# Mutating a minibinder against rat glutathione S-transferase alpha-5

The target was the GST C-terminal domain of glutathione S-transferase alpha-5 from Rattus norvegicus.

Target sequence: DMKERALIDMYAEGVADLELMVLYYPYMPPGEKEASLAKIKDKARNRYFPAYEKVLKSHGQDYLVGNKLSRADVSLVELLYHVEEMDPGIVDNFPLLKALRTRVSNLPTVKKFLQPGSQRKPF

Starting binder sequence: SAQEAYERAFEFFLLSALVVKEIEGLSEEETREYIRKKYEKYARIARKFGVPVPSFEEVWAEYLRRR

All structures and binding effects described here were predicted on a computer, and none was measured.

## Variant 1: I45V

Ile45, in the binder's second helix, rested against the target's Leu23, Tyr24 and Tyr27. I45V left predicted binding flat, so the starting design remained the reference, meaning the best design so far and the basis for the next variant. Valine kept both tyrosines but lost Leu23, a contact this position could apparently spare.

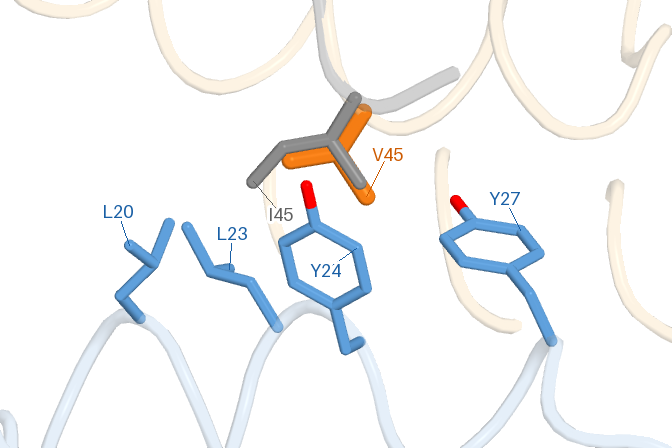
I45V beside target Leu20, Leu23, Tyr24 and Tyr27, with the old side chain in gray, the new one in orange and target residues in blue. Each close-up shows one of several predicted models, with close polar atoms joined by dashes; only those that persist from model to model count as bonds in the text.

## Variant 2: Y42R

Tyr42, also in helix 2, hydrogen-bonded to the target's Glu19 and touched its Leu23. Y42R made predicted binding stronger and became part of the reference. Arginine formed salt bridges with target Glu19 and Glu78 while staying against Leu23, and binder Lys41 also reached Glu19 and Leu23. A long, positively charged side chain probably suited this acidic patch better than a neutral ring.

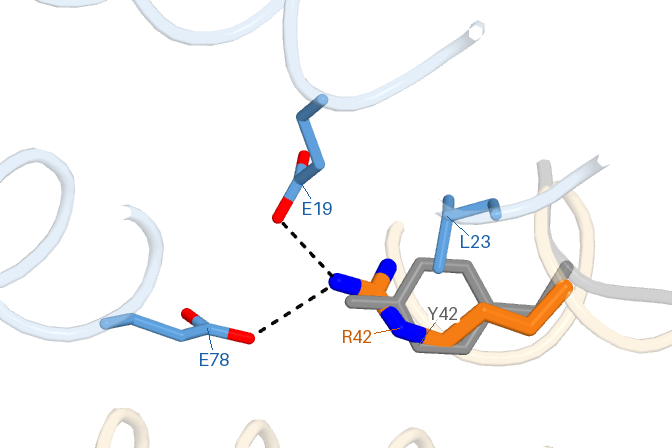
Y42R with target Glu19, Leu23 and Glu78.

## Variant 3: R66H

In the binder's third helix, Arg66 contacted target Phe113 and Gln119 and hydrogen-bonded to the backbone of target Arg120. For R66H, computed binding was steady, and the reference kept arginine. Histidine retained only Phe113, which binder Leu18 now touched too. The lost contacts may have mattered little, or been offset.

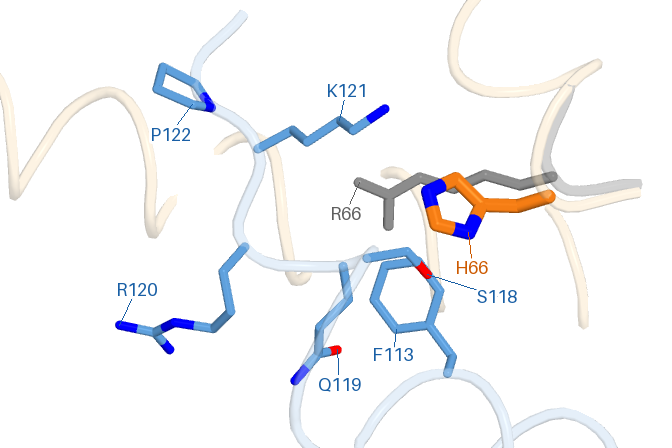
R66H near target Phe113 and the loop from Ser118 to Pro122.

## Variant 4: E4D and E22A

Both mutations fell in the binder's first helix, where Glu4 had no consistent target contact and Glu22 hydrogen-bonded to target Thr109. Together they brought modelled binding down from the reference and were dropped. Neither Asp4 nor Ala22 held a contact. Losing the hydrogen bond was a plausible cause, though the mutations were not tested separately.

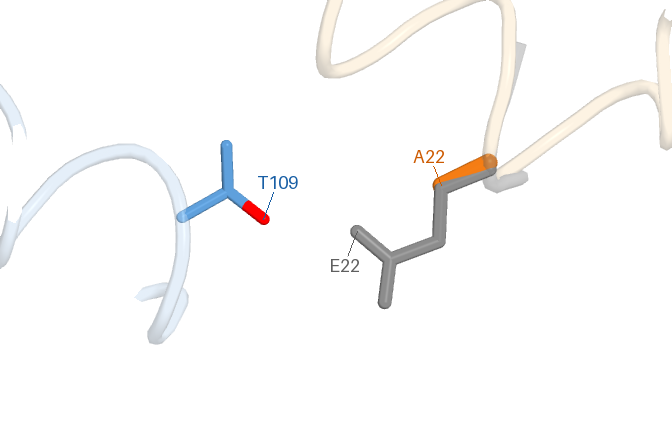
E22A beside target Thr109.

## Variant 5: Y6F

Binder Tyr6, early in helix 1, lay against target Phe123. Y6F strengthened predicted binding and was carried forward. Without the hydroxyl, the ring only grazed target Tyr27. Further along the helix, binder Leu14 and Leu18 picked up target Phe113, and Leu15 reached target Tyr81, while some polar contacts elsewhere disappeared. The benefit may have come from how the whole helix settled.

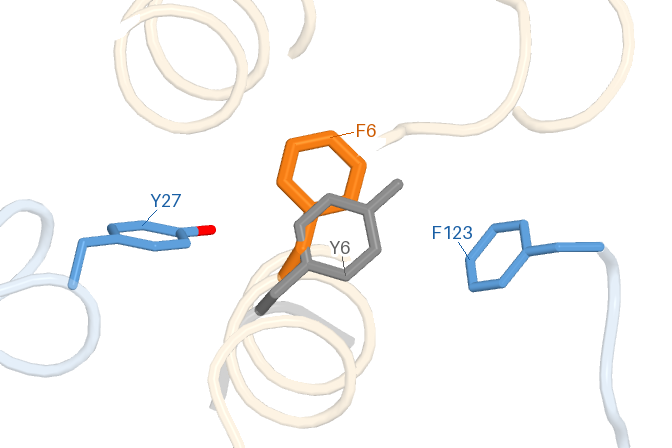
Y6F with target Tyr27 and Phe123.

## Variant 6: K38Q

Lys38, in binder helix 2, formed a salt bridge with target Glu78. For K38Q, predicted binding to the target was lower, so lysine stayed. The neutral glutamine found no lasting partner. As with Y42R, the result suggested that this acidic part of the target favored positive charge.

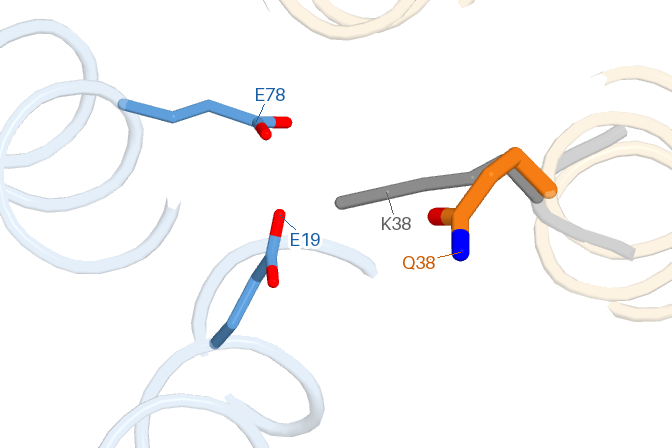
K38Q near target Glu19 and Glu78.

## Variant 7: L15F and R65E

Binder Leu15, midway along helix 1, sat among target Tyr81, Val110 and Phe113, while Arg65 in helix 3 lay near the similarly charged target Arg120. With L15F and R65E on the binder, computed binding fell, and neither was kept. Phe15 added target Glu78 and Val104 to its neighbors, and Glu65 made no stable contact. Crowding by the ring or the loss of arginine could have been responsible.

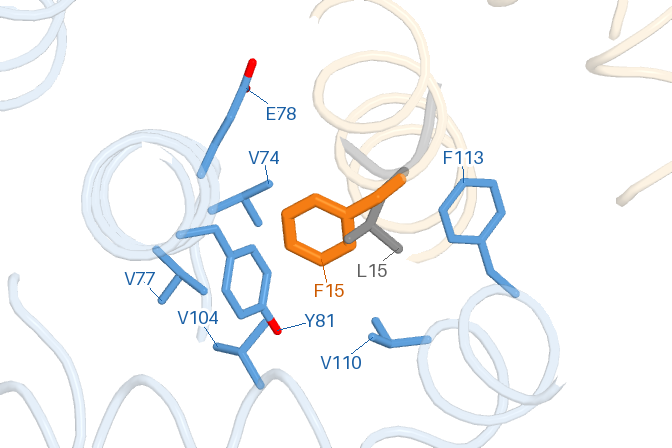
L15F among target residues including Glu78, Tyr81, Val104, Val110 and Phe113.

## Variant 8: L18Y

Leu18, in binder helix 1, touched target Thr109 and Phe113. L18Y made predicted binding weaker and was set aside. Tyrosine reached the same residues, but binder Glu22 lost its hydrogen bond to Thr109, and binder Phe12 and Leu15 lost some packing. The larger ring may have nudged the helix out of place.

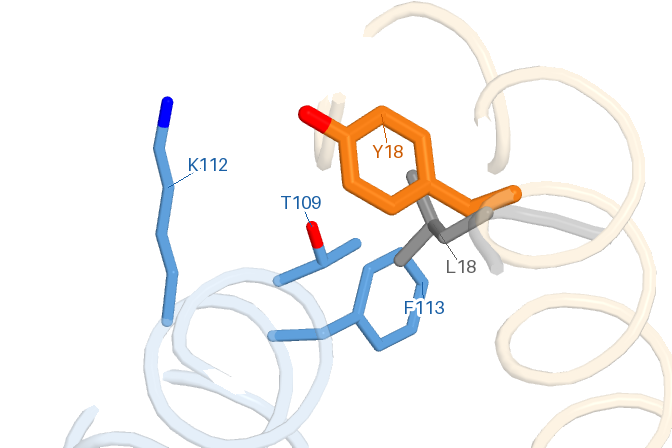
L18Y beside target Thr109, Lys112 and Phe113.

## Variant 9: R65K

Binder Arg65, close to the positive charge of target Arg120, was now changed alone. For R65K, modelled binding was lower, and arginine remained. Lysine had no regular target contact, and several contacts along helix 1 shifted, with no clear explanation for the drop. This sensitivity was another reason not to blame L15F alone for variant 7.

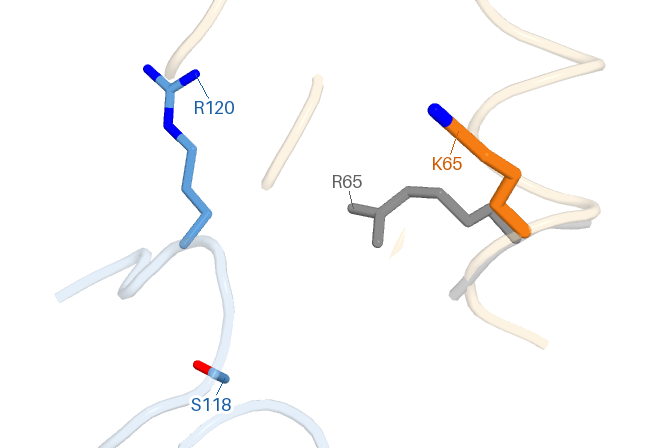
R65K near target Ser118 and Arg120.

## Variant 10: A2E

Ala2, at the start of binder helix 1, leaned on target Tyr27. A2E sent predicted binding down relative to the reference and was discarded. Glutamate still touched Tyr27, while the binder's Glu62 and Arg66 lost contacts. A charged group may have been less welcome than a methyl beside the aromatic ring.

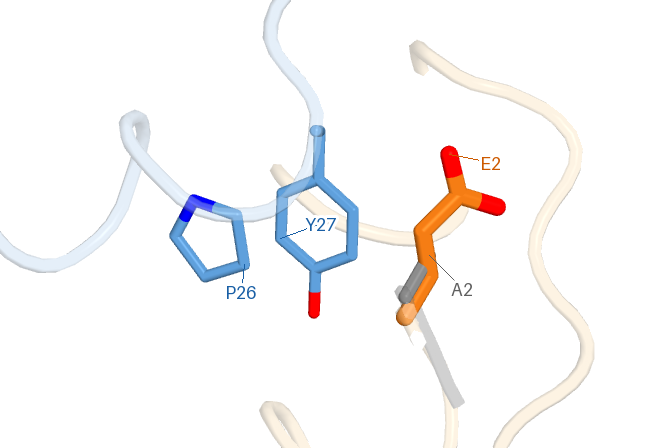
A2E with target Pro26 and Tyr27.

## Variant 11: F13A and V19L

In binder helix 1, Phe13 only brushed target Glu78, and Val19 contacted target Val74. F13A and V19L together made computed binding stronger, and both entered the reference. Ala13 remained marginal, whereas Leu19 kept Val74 and extended to target Thr109 and Val110. Leucine may have filled this largely nonpolar site better, but removing the bulky Phe13 could also have helped.

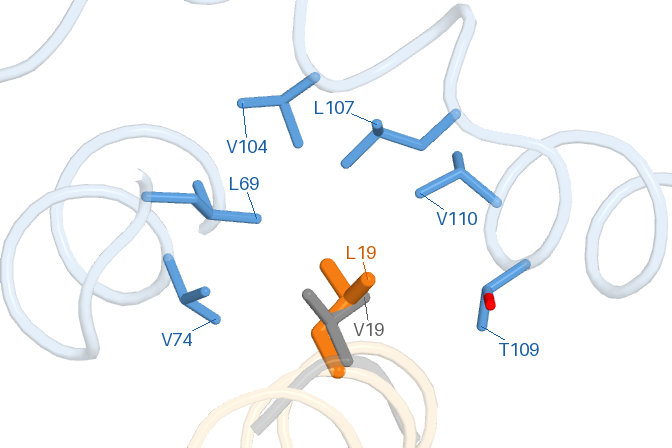
V19L among target residues including Val74, Leu107, Thr109 and Val110.

## Variant 12: K48L

Lys48, late in binder helix 2, made glancing contact with target Tyr24. For K48L, predicted binding held steady, leaving the reference unchanged. Leucine lay more fully against the tyrosine, but binder Glu11 lost contacts and Glu62 lost a salt bridge to target Arg120. These changes may have cancelled out.

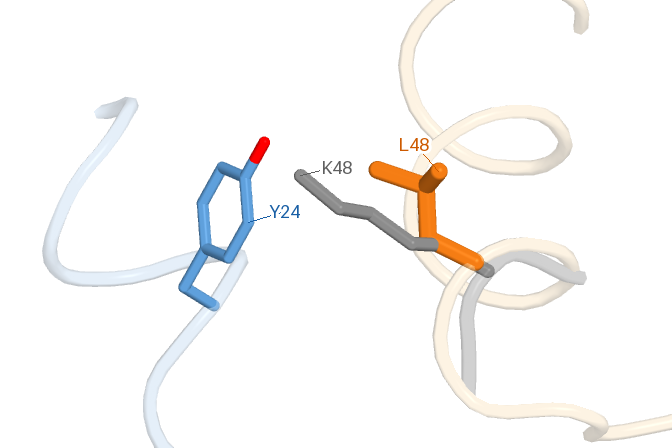
K48L beside target Tyr24.

## Variant 13: S16Y

Ser16, in binder helix 1, hydrogen-bonded to target Glu78. With S16Y, modelled binding dropped below the reference, so serine was retained. Tyrosine touched target Val74, Val77, Glu78 and Tyr81 but gave up the hydrogen bond. Despite the broader contact, the ring was probably too large for a site that suited a small polar group.

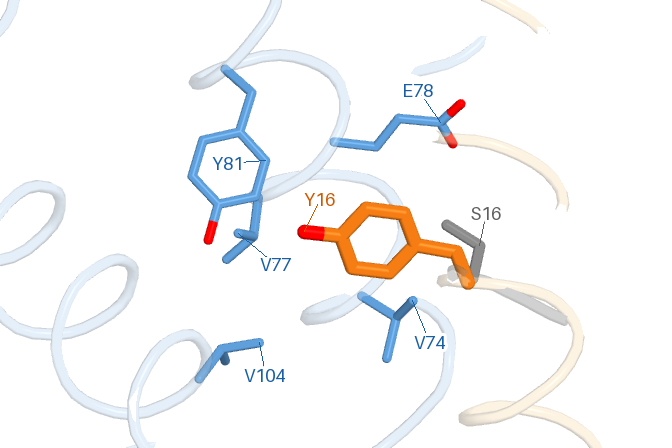
S16Y with target Val74, Val77, Glu78, Tyr81 and Val104.

## Variant 14: F10I

Phe10, in binder helix 1, had no persistent target contact in the current reference. F10I made predicted binding stronger and was adopted. Isoleucine settled against target Phe123, as did binder Val59, while binder Glu7 and Glu62 changed partners along the same terminal loop. The smaller, branched side chain may have made room for the target's tail to nestle against helices 1 and 3.

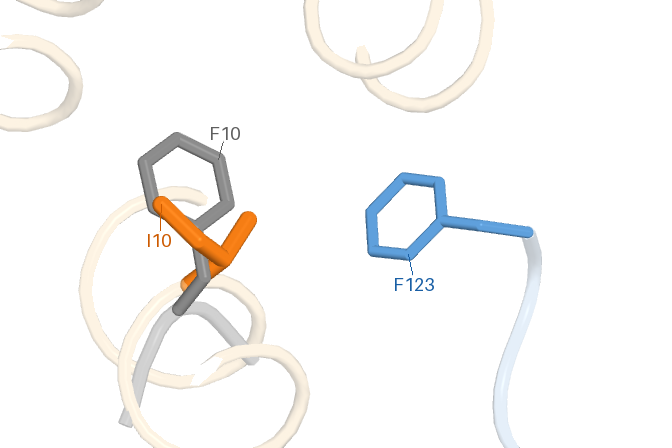
F10I beside target Phe123.

## Variant 15: V20I

Binder Val20, in helix 1, sat against target Val74. For V20I, computed binding was about the same, and valine stayed. Isoleucine also reached target Arg71, but contacts elsewhere slipped away, and the extra carbon seemed to offer no net advantage.

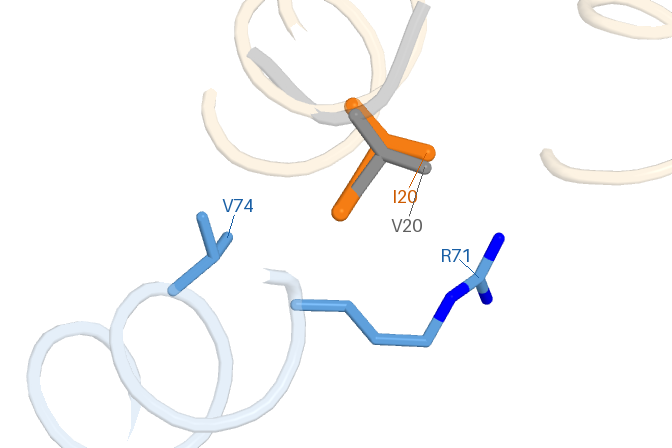
V20I with target Arg71 and Val74.

## Variant 16: E11F

Glu11, in binder helix 1, contacted target Phe113 and Gln119. E11F left predicted binding level with the reference and was not kept. The ring stayed on Phe113 and exchanged Gln119 for target Leu114. Similar results from such different side chains suggested a tolerant position.

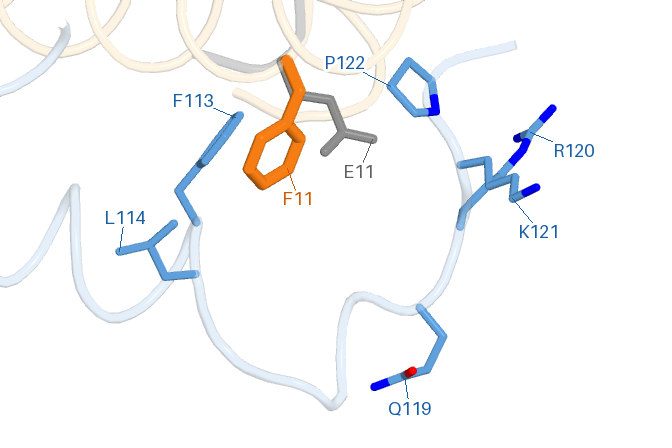
E11F near target Phe113, Leu114 and the loop from Gln119 to Pro122.

## Variant 17: V51L

Val51, in the binder loop after helix 2, touched target Tyr27. V51L made no real difference to modelled binding, so the reference stood. Leucine met the same tyrosine, which valine was presumably already large enough to cover.

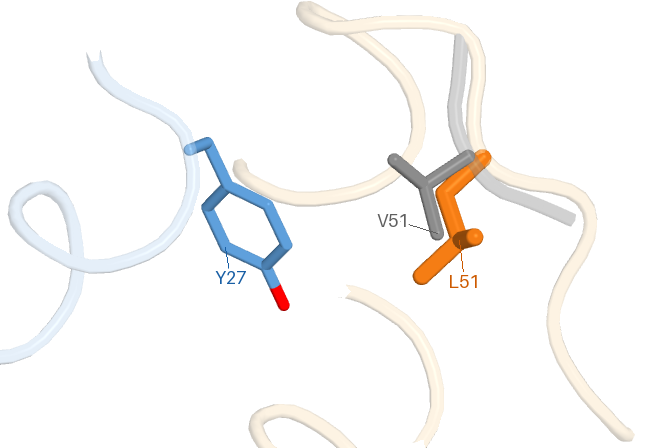
V51L beside target Tyr27.

## Variant 18: A5Q and E24D

Near opposite ends of binder helix 1, Ala5 rested on target Pro26 and Glu24 formed a salt bridge with target Arg71. For A5Q with E24D, predicted binding was essentially unchanged, and neither was carried forward. Gln5 kept the proline contact, while the shorter Asp24 scarcely reached Arg71. Either that salt bridge contributed little, or glutamine may have compensated for it.

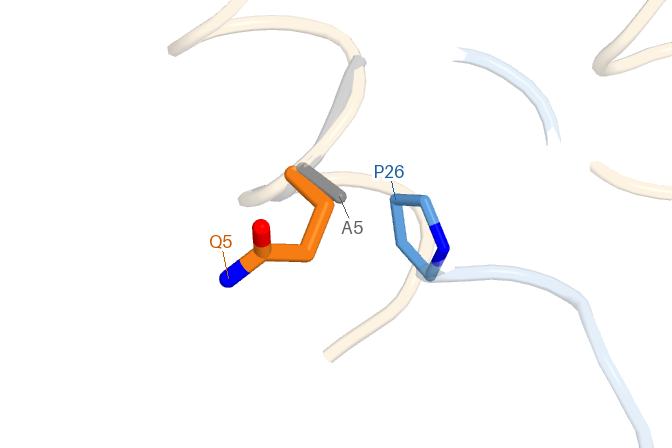
A5Q beside target Pro26.

## The final design

Variant 14 was the best overall. It carried Y6F, F10I, F13A, V19L and Y42R, and its predicted binding ranked far above that of the starting design, with a confidently modelled interface.

Final binder sequence: SAQEAFERAIEFALLSALLVKEIEGLSEEETREYIRKKYEKRARIARKFGVPVPSFEEVWAEYLRRR

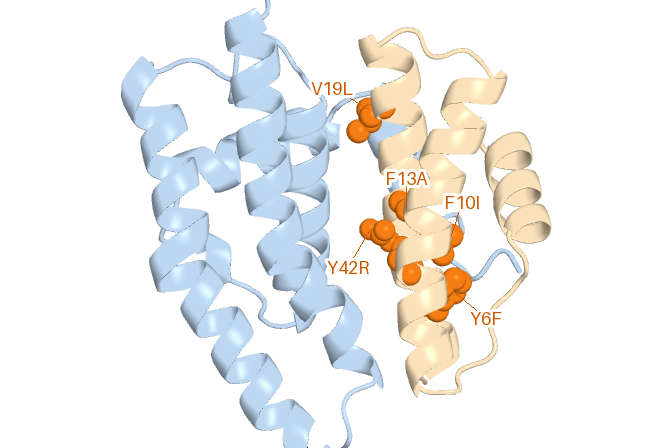
The final complex, with the target in pale blue, the binder in pale orange and side chains that differ from the start as orange spheres.

## What this target wants from a binder

The predictions favored positive charge facing the target's Glu19 and Glu78. Binder Lys38 and Arg42 had the clearest support, with Lys41 adding a salt bridge and the small Ser16 a hydrogen bond.

Along helix 1, they favored mostly medium-sized aliphatic side chains. Binder Leu14, Leu15, Leu18, Leu19 and Val20 covered the target surface around Val74, Tyr81, Val110 and Phe113, and Ile10 met target Phe123. Phenylalanine was preferred to tyrosine at binder position 6, while Ala13 and Leu19 were supported only as a pair. Binder Phe12 lay against target Glu78, Tyr81, His82 and Glu85, but was never varied.

The target's Tyr24, Pro26 and Tyr27 were covered by nonpolar binder residues, including Ala2, Ala5, Ile45, Phe49 and Val51. Modest size changes at positions 45 and 51 were tolerated without predicted gain.

The predictions argued against tyrosine at binder positions 16 and 18, glutamate at 2, loss of the charge at 38 and replacement of Arg65. L15F and E22A also deserved caution, although each was tested only alongside another mutation. Touching more of the target was not enough to raise predicted binding, and the favored side chains appeared to match their sites in both size and charge.